The surface this binder covers on the ribosomal protein S18 acetylase RimI, from Paenibacillus, is made of helices near the start of the chain, together with neighbouring strand and loop residues. It offers a patch of leucine, valine and proline, flanked by many acidic side chains. All the structures and binding effects described here come from computation, and none has been measured in a laboratory.

The target sequence: MTLNIRPTHPNDVLPLNALMHEYVVGFYNNPWPGDQAIELLIKNLLDQQIGVQFVAEQEGELIGFATLYFTYSTMKANRVAIMNDLFVTEACREGEAEAKLFEHCQQYTREHGCAYMSWITAATNERAQQLFERLGAARGTWVNYSIT

The starting design, a 93-residue minibinder: SALSAEEFGEQALEQLRSYKRRFSSGTLSAKEAAALRSRRRHLFEQLARAPTEEFPPEIRAELARLVEEFRRTSDSPAERRAASRAVRNLRRQ

Backbone model:
Amino acid sequence: MTLNIRPTHPNDVLPLNALMHEYVVGFYNNPWPGDQAIELLIKNLLDQQIGVQFVAEQEGELIGFATLYFTYSTMKANRVAIMNDLFVTEACREGEAEAKLFEHCQQYTREHGCAYMSWITAATNERAQQLFERLGAARGTWVNYSIT
Amino acid sequence: SALSAEEFGEQALEQLRSYKRRFSSGTLSAKEAAALRSRRRHLFEQLARAPTEEFPPEIRAELARLVEEFRRTSDSPAERRAASRAVRNLRRQ
């Protein structure tokens, strides 16, 4: 089966919304923000200004996606990419799509002049941690905080 | 929806046709089928809330036909209810 990794296109909005629903609700068991909000987010990323989304497509069906958001590093005085999402549907998770999406994000980050790509994953998610280390990622030493 | 009625209707129709082809192929694993049913149910819920009176008439009619076809063959009470609401909305005058 041929796996295609590519940026999103306007015709992806509805099928990507469905895949993001699997991610937010199915995988993370989080409340759904709403179809309009998610579709607007997808549309806002189409022009690749505040971020970019990539999809993994197989036999005309979206089976995974990744989201990069752009920000800045003061220490590097340059843009950085945050890999906010990396997801492959459960049925395809044992294939190559997750690694291919990650590698595509990494390549995009390098080619577009970002200083680095960074992301977080749950401390208990050993599968993801092992994958990232195998792909050459360095584990960070910073503690992540948030406040509402 | 962030899509126009025409965009939404066209993308919804394309998705339902793809689901029909995939279920008819006889090649879906149990996990693949479950994922596609979940996506299909979510789409029915969207169609149940959409401004379907603004869809192109051909798209609206074909969506109603396909959703009803899926409703008749669904093993899921929740999916059948979502499909029923979607058909009602698609056929509303």

The binder meets the target with its N-terminal tail and its first two helices. The tail lies by the target's V13, E39, L40 and K43. From the first helix, F8, Q11 and Q15 gather around the target's L14 and P15, while R22 forms a salt bridge with E61. From the second, K31 and R39 pair with target glutamates, and H42 and Q46 reach the target's D35. Each step changes the current lead, which to begin with is this design.

The first step, Q46I, is predicted to be damaging. The glutamine, in the binder's second helix, rests against the target's D35 and hydrogen bonds to its E39. Isoleucine still touches D35 but has no polar group for the bond. Elsewhere, the binder's A2 loses contact with the target's L40, and the binder's R39 with A18. The glutamine stays.

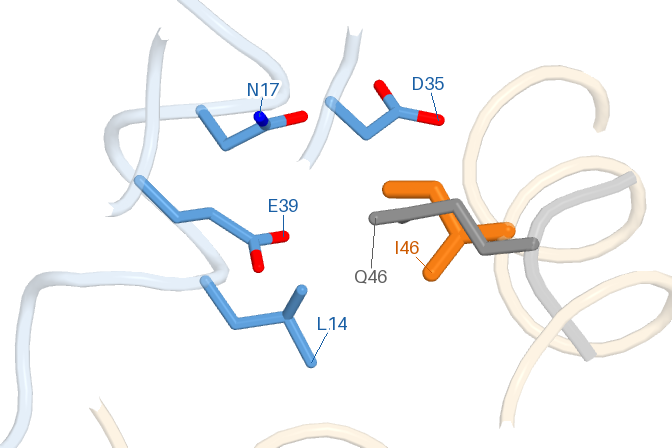
Q46I beside the target's L14, N17, D35 and E39, with the old side chain in gray, the new one in orange and the target's residues in blue. Throughout, dashed lines are the polar contacts of just the one model drawn; only those that persist from model to model count as bonds in the text.

With H42S, predicted binding is sharply reduced. The histidine, a turn earlier in the same helix, lies against the target's H21 and hydrogen bonds to D35. With serine the complex can't be modelled with confidence, so there are no new contacts to read. Serine is probably too small to do both jobs, and the change is dropped.

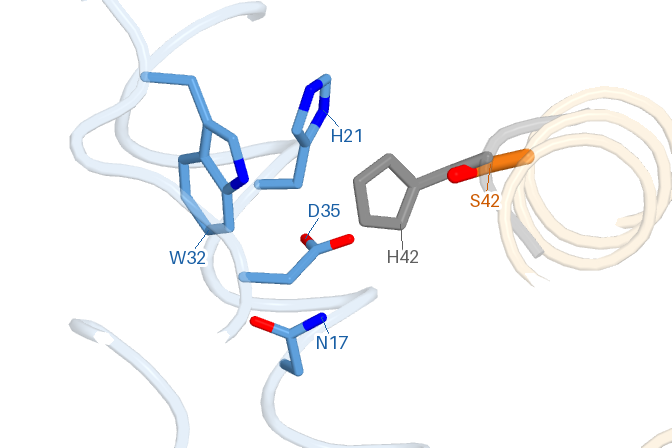
H42S with the target's N17, H21, W32 and D35.

Next door, L43W is expected to hurt a great deal. The binder's leucine only grazes the target's L14, which might suggest room for something larger, but the tryptophan variant has no reliable placement on the target. The bulky ring may simply not fit, and leucine remains.

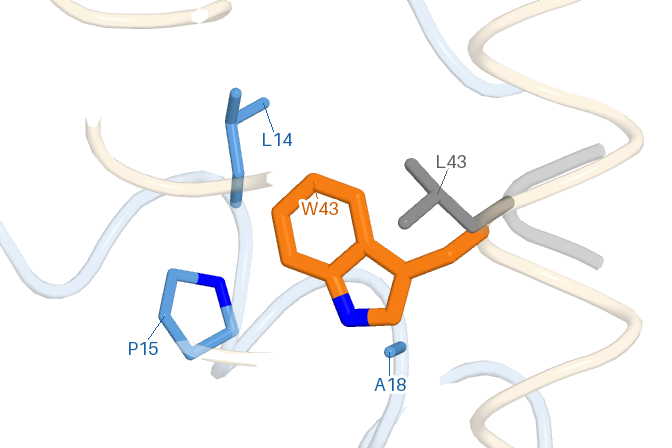
L43W with the target's L14, P15 and A18.

L3M, in the binder's tail, is predicted to be tolerated, scoring about level with the current lead. Leucine sits against the target's V13, and the longer methionine keeps that contact while also reaching E39. The extra touch brings no clear gain, so the current lead keeps L3.

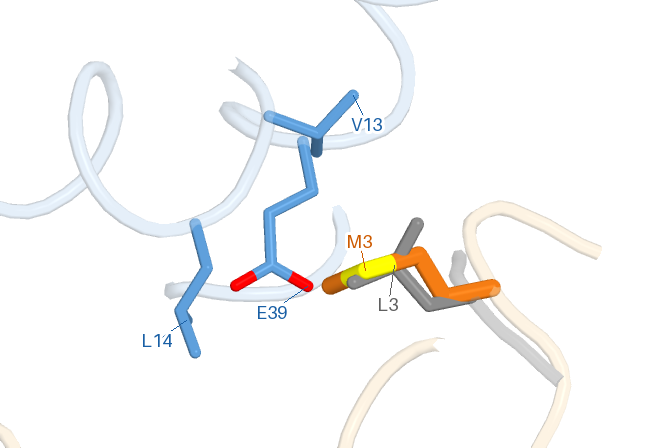
L3M with the target's V13, L14 and E39.

R49K is predicted to be advantageous. The arginine, farther along the binder's second helix, only brushes the target's D35, and the lysine makes no lasting contact with the target. Both are positively charged, and the contacts don't explain the gain. This variant becomes the current lead.

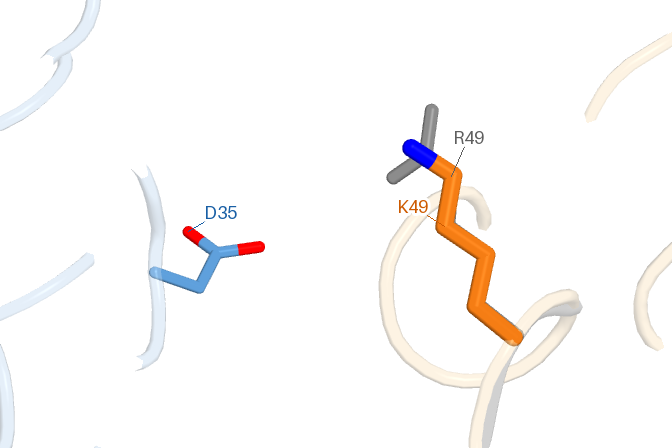
R49K with the target's D35.

Back at position 46, Q46A lowers predicted affinity steeply. Alanine gives up glutamine's hydrogen bond to the target's E39 and keeps only a faint touch on D35. Isoleucine, which held on to D35, carried a milder penalty, so the reach of this side chain seems to matter. Alanine is not adopted.

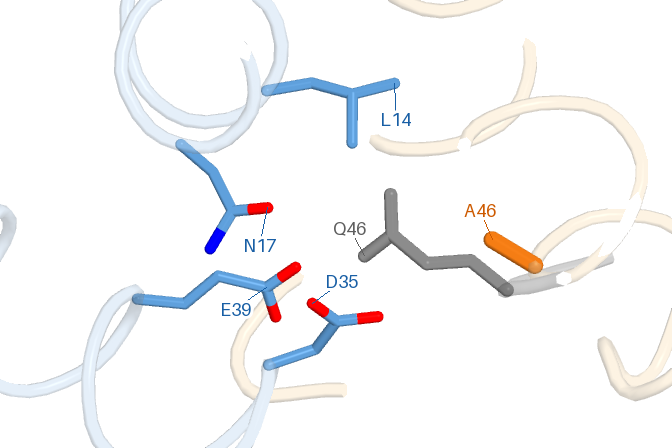
Q46A with the target's L14, N17, D35 and E39.

L36H is expected to help. The leucine, in the binder's second helix, hardly meets the target's E61, whereas histidine hydrogen bonds to it. A polar ring is plausibly a better neighbour for a carboxylate than a hydrocarbon is. Meanwhile the binder's Q15 gains contact with the target's L14, and the binder's R39 loses a hydrogen bond to the backbone of L62. H36 is carried forward.

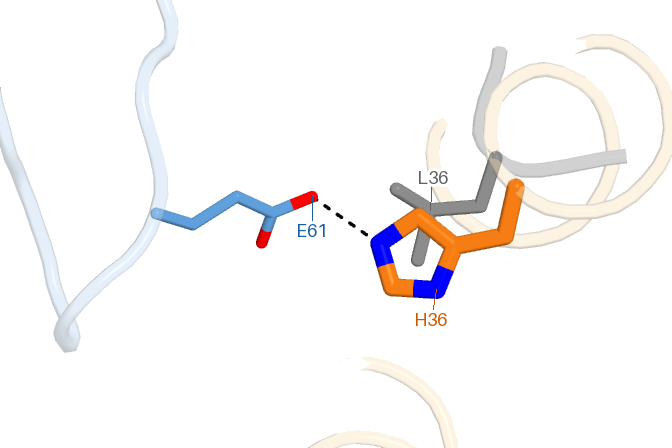
L36H with the target's E61.

With S18T, in the binder's first helix, predicted binding is improved. Serine just skims the target's G60, while threonine settles against E61. The added methyl group may fill a small gap while leaving the hydroxyl available, although this contact comes and goes in later models. T18 joins the current lead.

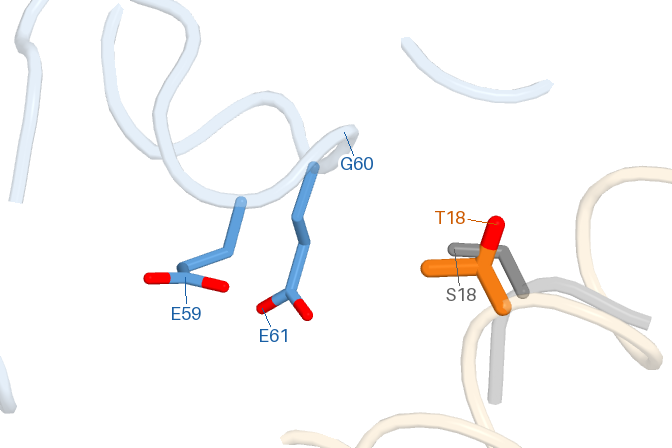
S18T with the target's E59, G60 and E61.

Q11S is predicted to be highly damaging. In the current lead this first-helix glutamine hydrogen bonds to the target's backbone at P10, V13 and L14, and lies against N11 and L14. Serine retains only the contact with L14, and the binder's H42 also loses a contact it had acquired with the target's W32. Serine can form hydrogen bonds, but it is apparently too short to deliver them here. Q11 stays.

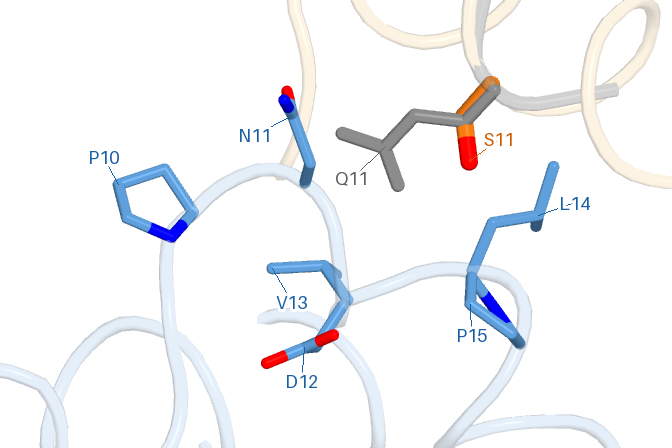
Q11S with the target's residues P10 through P15.

At the same position, Q11Y scores far below the current lead. The predictions give no trustworthy arrangement of the complex with tyrosine. Its rigid ring and hydroxyl are unlikely to reproduce the way a flexible glutamine presents its amide to the target's backbone, so a larger side chain is no substitute either. This change is discarded too.

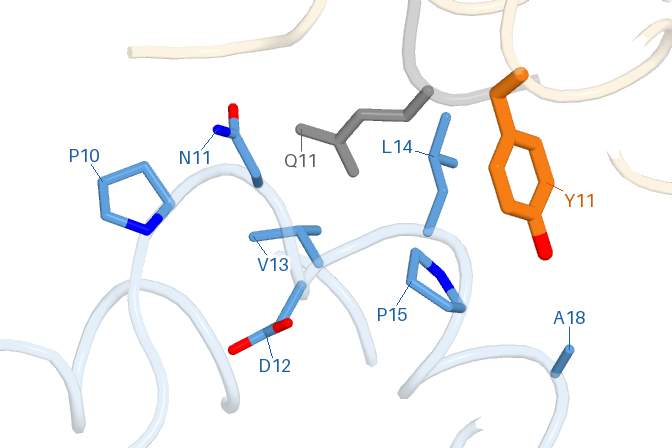
Q11Y with the target's residues P10 through P15 and A18.

A2D, in the tail, brings a large decrease in predicted affinity. Alanine nestles against the target's E39 and L40 while its backbone hydrogen bonds to E39 and K43. Aspartate keeps the backbone bond to K43 and leans on that lysine, but leaves E39 and L40, perhaps because the two negative charges repel. The binder's Q11 also loses its bond to the target's V13, and the binder's L43 slips off L14. Alanine is retained.

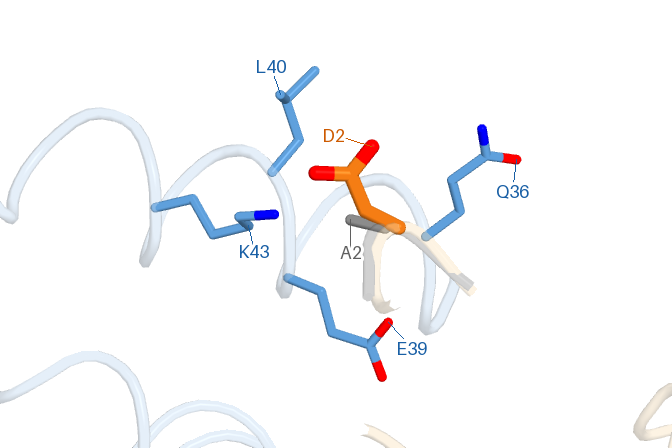
A2D with the target's Q36, E39, L40 and K43.

The pair E7Q+S29V is expected to hurt. E7, in the binder's first helix, lightly touches the target's K43, and S29, in the loop after that helix, lightly touches A91. Neither replacement holds a contact with the target, and the binder's S1 and A2 both lose their hydrogen bonds to E39. Removing a negative charge near K43 could loosen the tail, but the two changes can't be separated. Neither is kept.

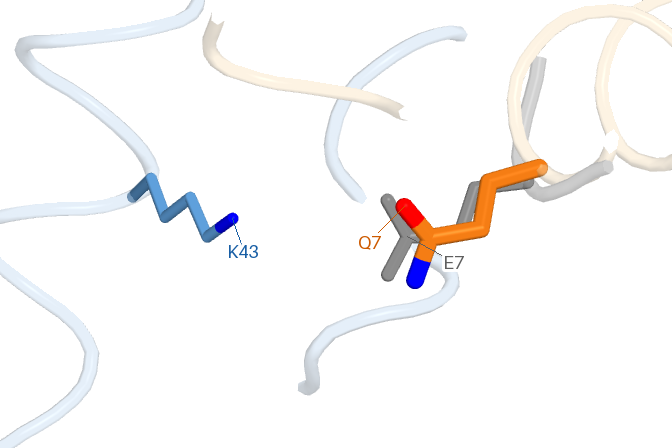
E7Q with the target's K43.

Q15M+Q46M is predicted to be advantageous. At binder position 15, methionine touches the target's L14 and P15 just as glutamine did, now with a nonpolar side chain. At 46, methionine gives up the hydrogen bond to the target's E39, keeps D35 and reaches L14. Being long and unbranched, it may cover ground that isoleucine and alanine could not. More nonpolar cover around L14 is a reasonable explanation, though neither change can take the credit alone. Both enter the current lead.

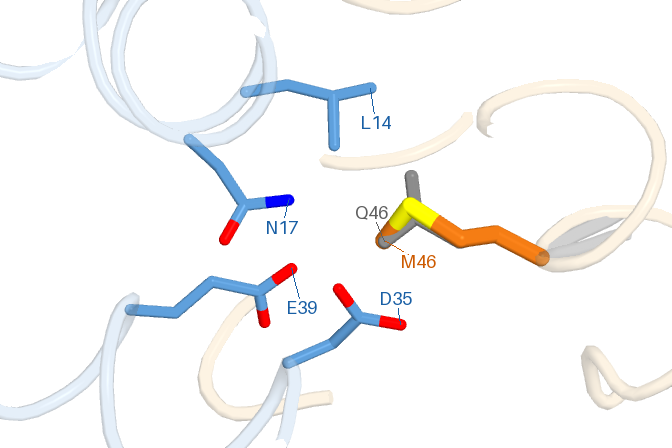
Q46M with the target's L14, N17, D35 and E39.

With Q11T+K31H, predicted binding is greatly reduced. Threonine touches the target's L14 and P15 but makes none of glutamine's backbone hydrogen bonds. Histidine, early in the binder's second helix, stays against the target's A91 but loses lysine's salt bridge with E90. The binder's T18 regains contact with E61, without rescuing the design. The result fits the earlier losses at position 11, but the share due to K31H is unknown. The pair is set aside.

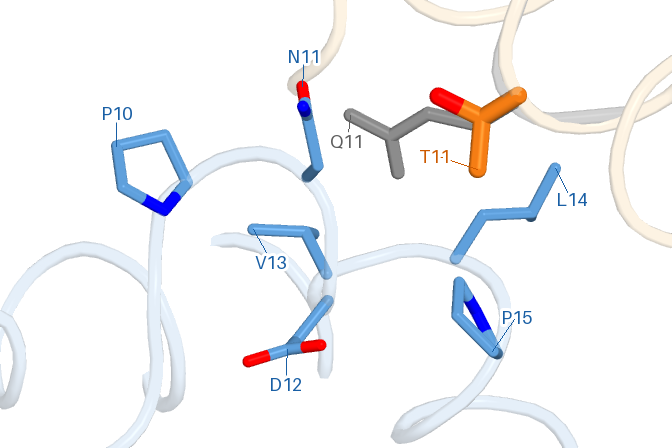
Q11T with the target's residues P10 through P15.

H42T+L43V is predicted to be severely damaging. In the current lead, H42 lies against the target's H21 and W32 and hydrogen bonds to D35, while L43 rests on L14. Neither of the shorter replacements stays in touch with the target. The binder's R22 also loses a salt bridge with the target's E59, though T18 again meets E61. Lost reach is a likely cause, and both changes are also β-branched, which helices tend to disfavor. H42 and L43 remain.

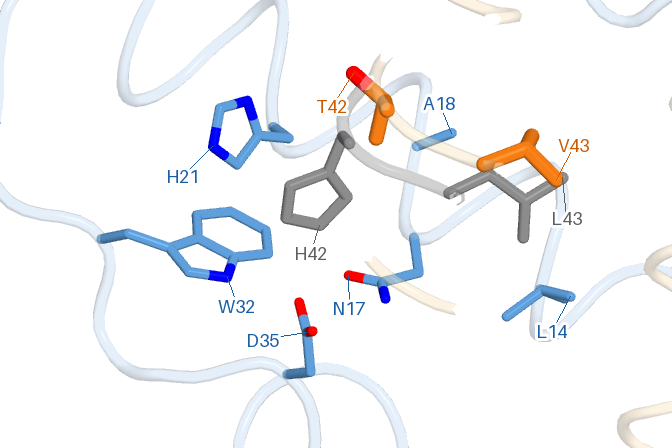
H42T+L43V with the target's L14, N17, A18, H21, W32 and D35.

With R22Q, predicted affinity decreases. The arginine, in the binder's first helix, forms salt bridges with the target's E59 and E61. Glutamine still engages both, hydrogen bonding to E61 and to the backbone of E59, while the binder's A2 loses its bond to the target's E39. Neutral hydrogen bonds seem a poor trade for a positive charge at this acidic spot, and arginine stays.

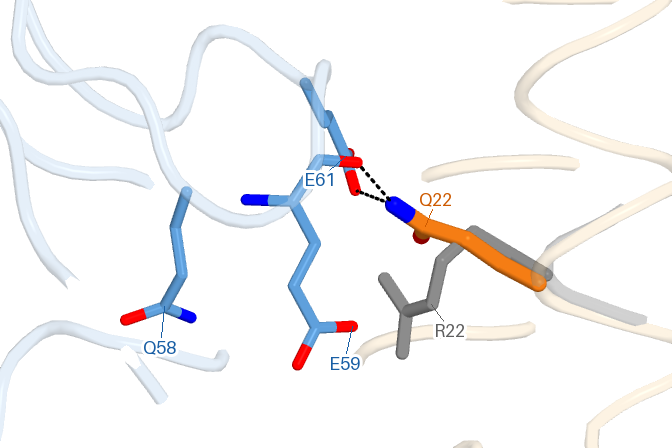
R22Q with the target's Q58, E59 and E61.

M15V scores below the current lead in predicted binding. The binder's methionine spans the target's L14 and P15, whereas valine reaches only P15, and a renewed contact between the binder's T18 and the target's E61 doesn't make up the difference. Both side chains are nonpolar, so length or shape appears to count as well. Methionine is kept.

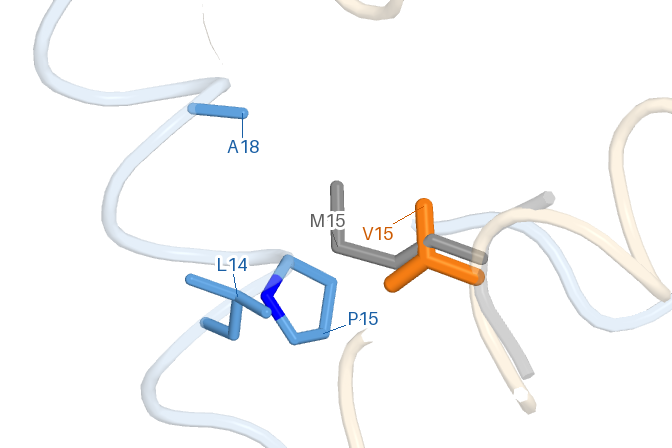
M15V with the target's L14, P15 and A18.

The best design overall is therefore the one carrying Q15M+S18T+L36H+Q46M+R49K. Its predicted binding is far better than that of the starting design, and its interface is modelled with confidence.

The final sequence: SALSAEEFGEQALEMLRTYKRRFSSGTLSAKEAAAHRSRRRHLFEMLAKAPTEEFPPEIRAELARLVEEFRRTSDSPAERRAASRAVRNLRRQ

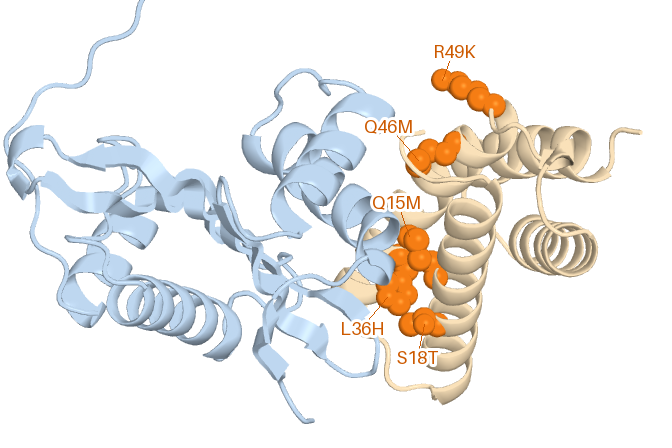
The whole final complex, with the target in pale blue, the binder in pale orange and the side chains that differ from the start as orange spheres.

Against this target, the predictions favor surrounding L14 with nonpolar binder side chains that can reach it: F8, L43, and the methionines at 15 and 46, which were gained together. Beside them, binder position 11 wants glutamine to bond with the target's backbone, and position 42 wants histidine to meet H21, W32 and D35. In the tail, alanine at 2 suits the target's E39 and L40, while position 3 accepts leucine or methionine.

Facing the target's glutamates, the predictions favor positive charge at binder position 22, a hydrogen-bonding histidine at 36 and threonine over serine at 18. The binder's K31 and R39 supply further salt bridges, though neither was tested alone, and lysine is preferred at 49 for no evident reason. They argue against shorter side chains at 11, 15, 42 and 46, tyrosine at 11, tryptophan at 43, a negative charge at 2, and giving up the positive charge at 22.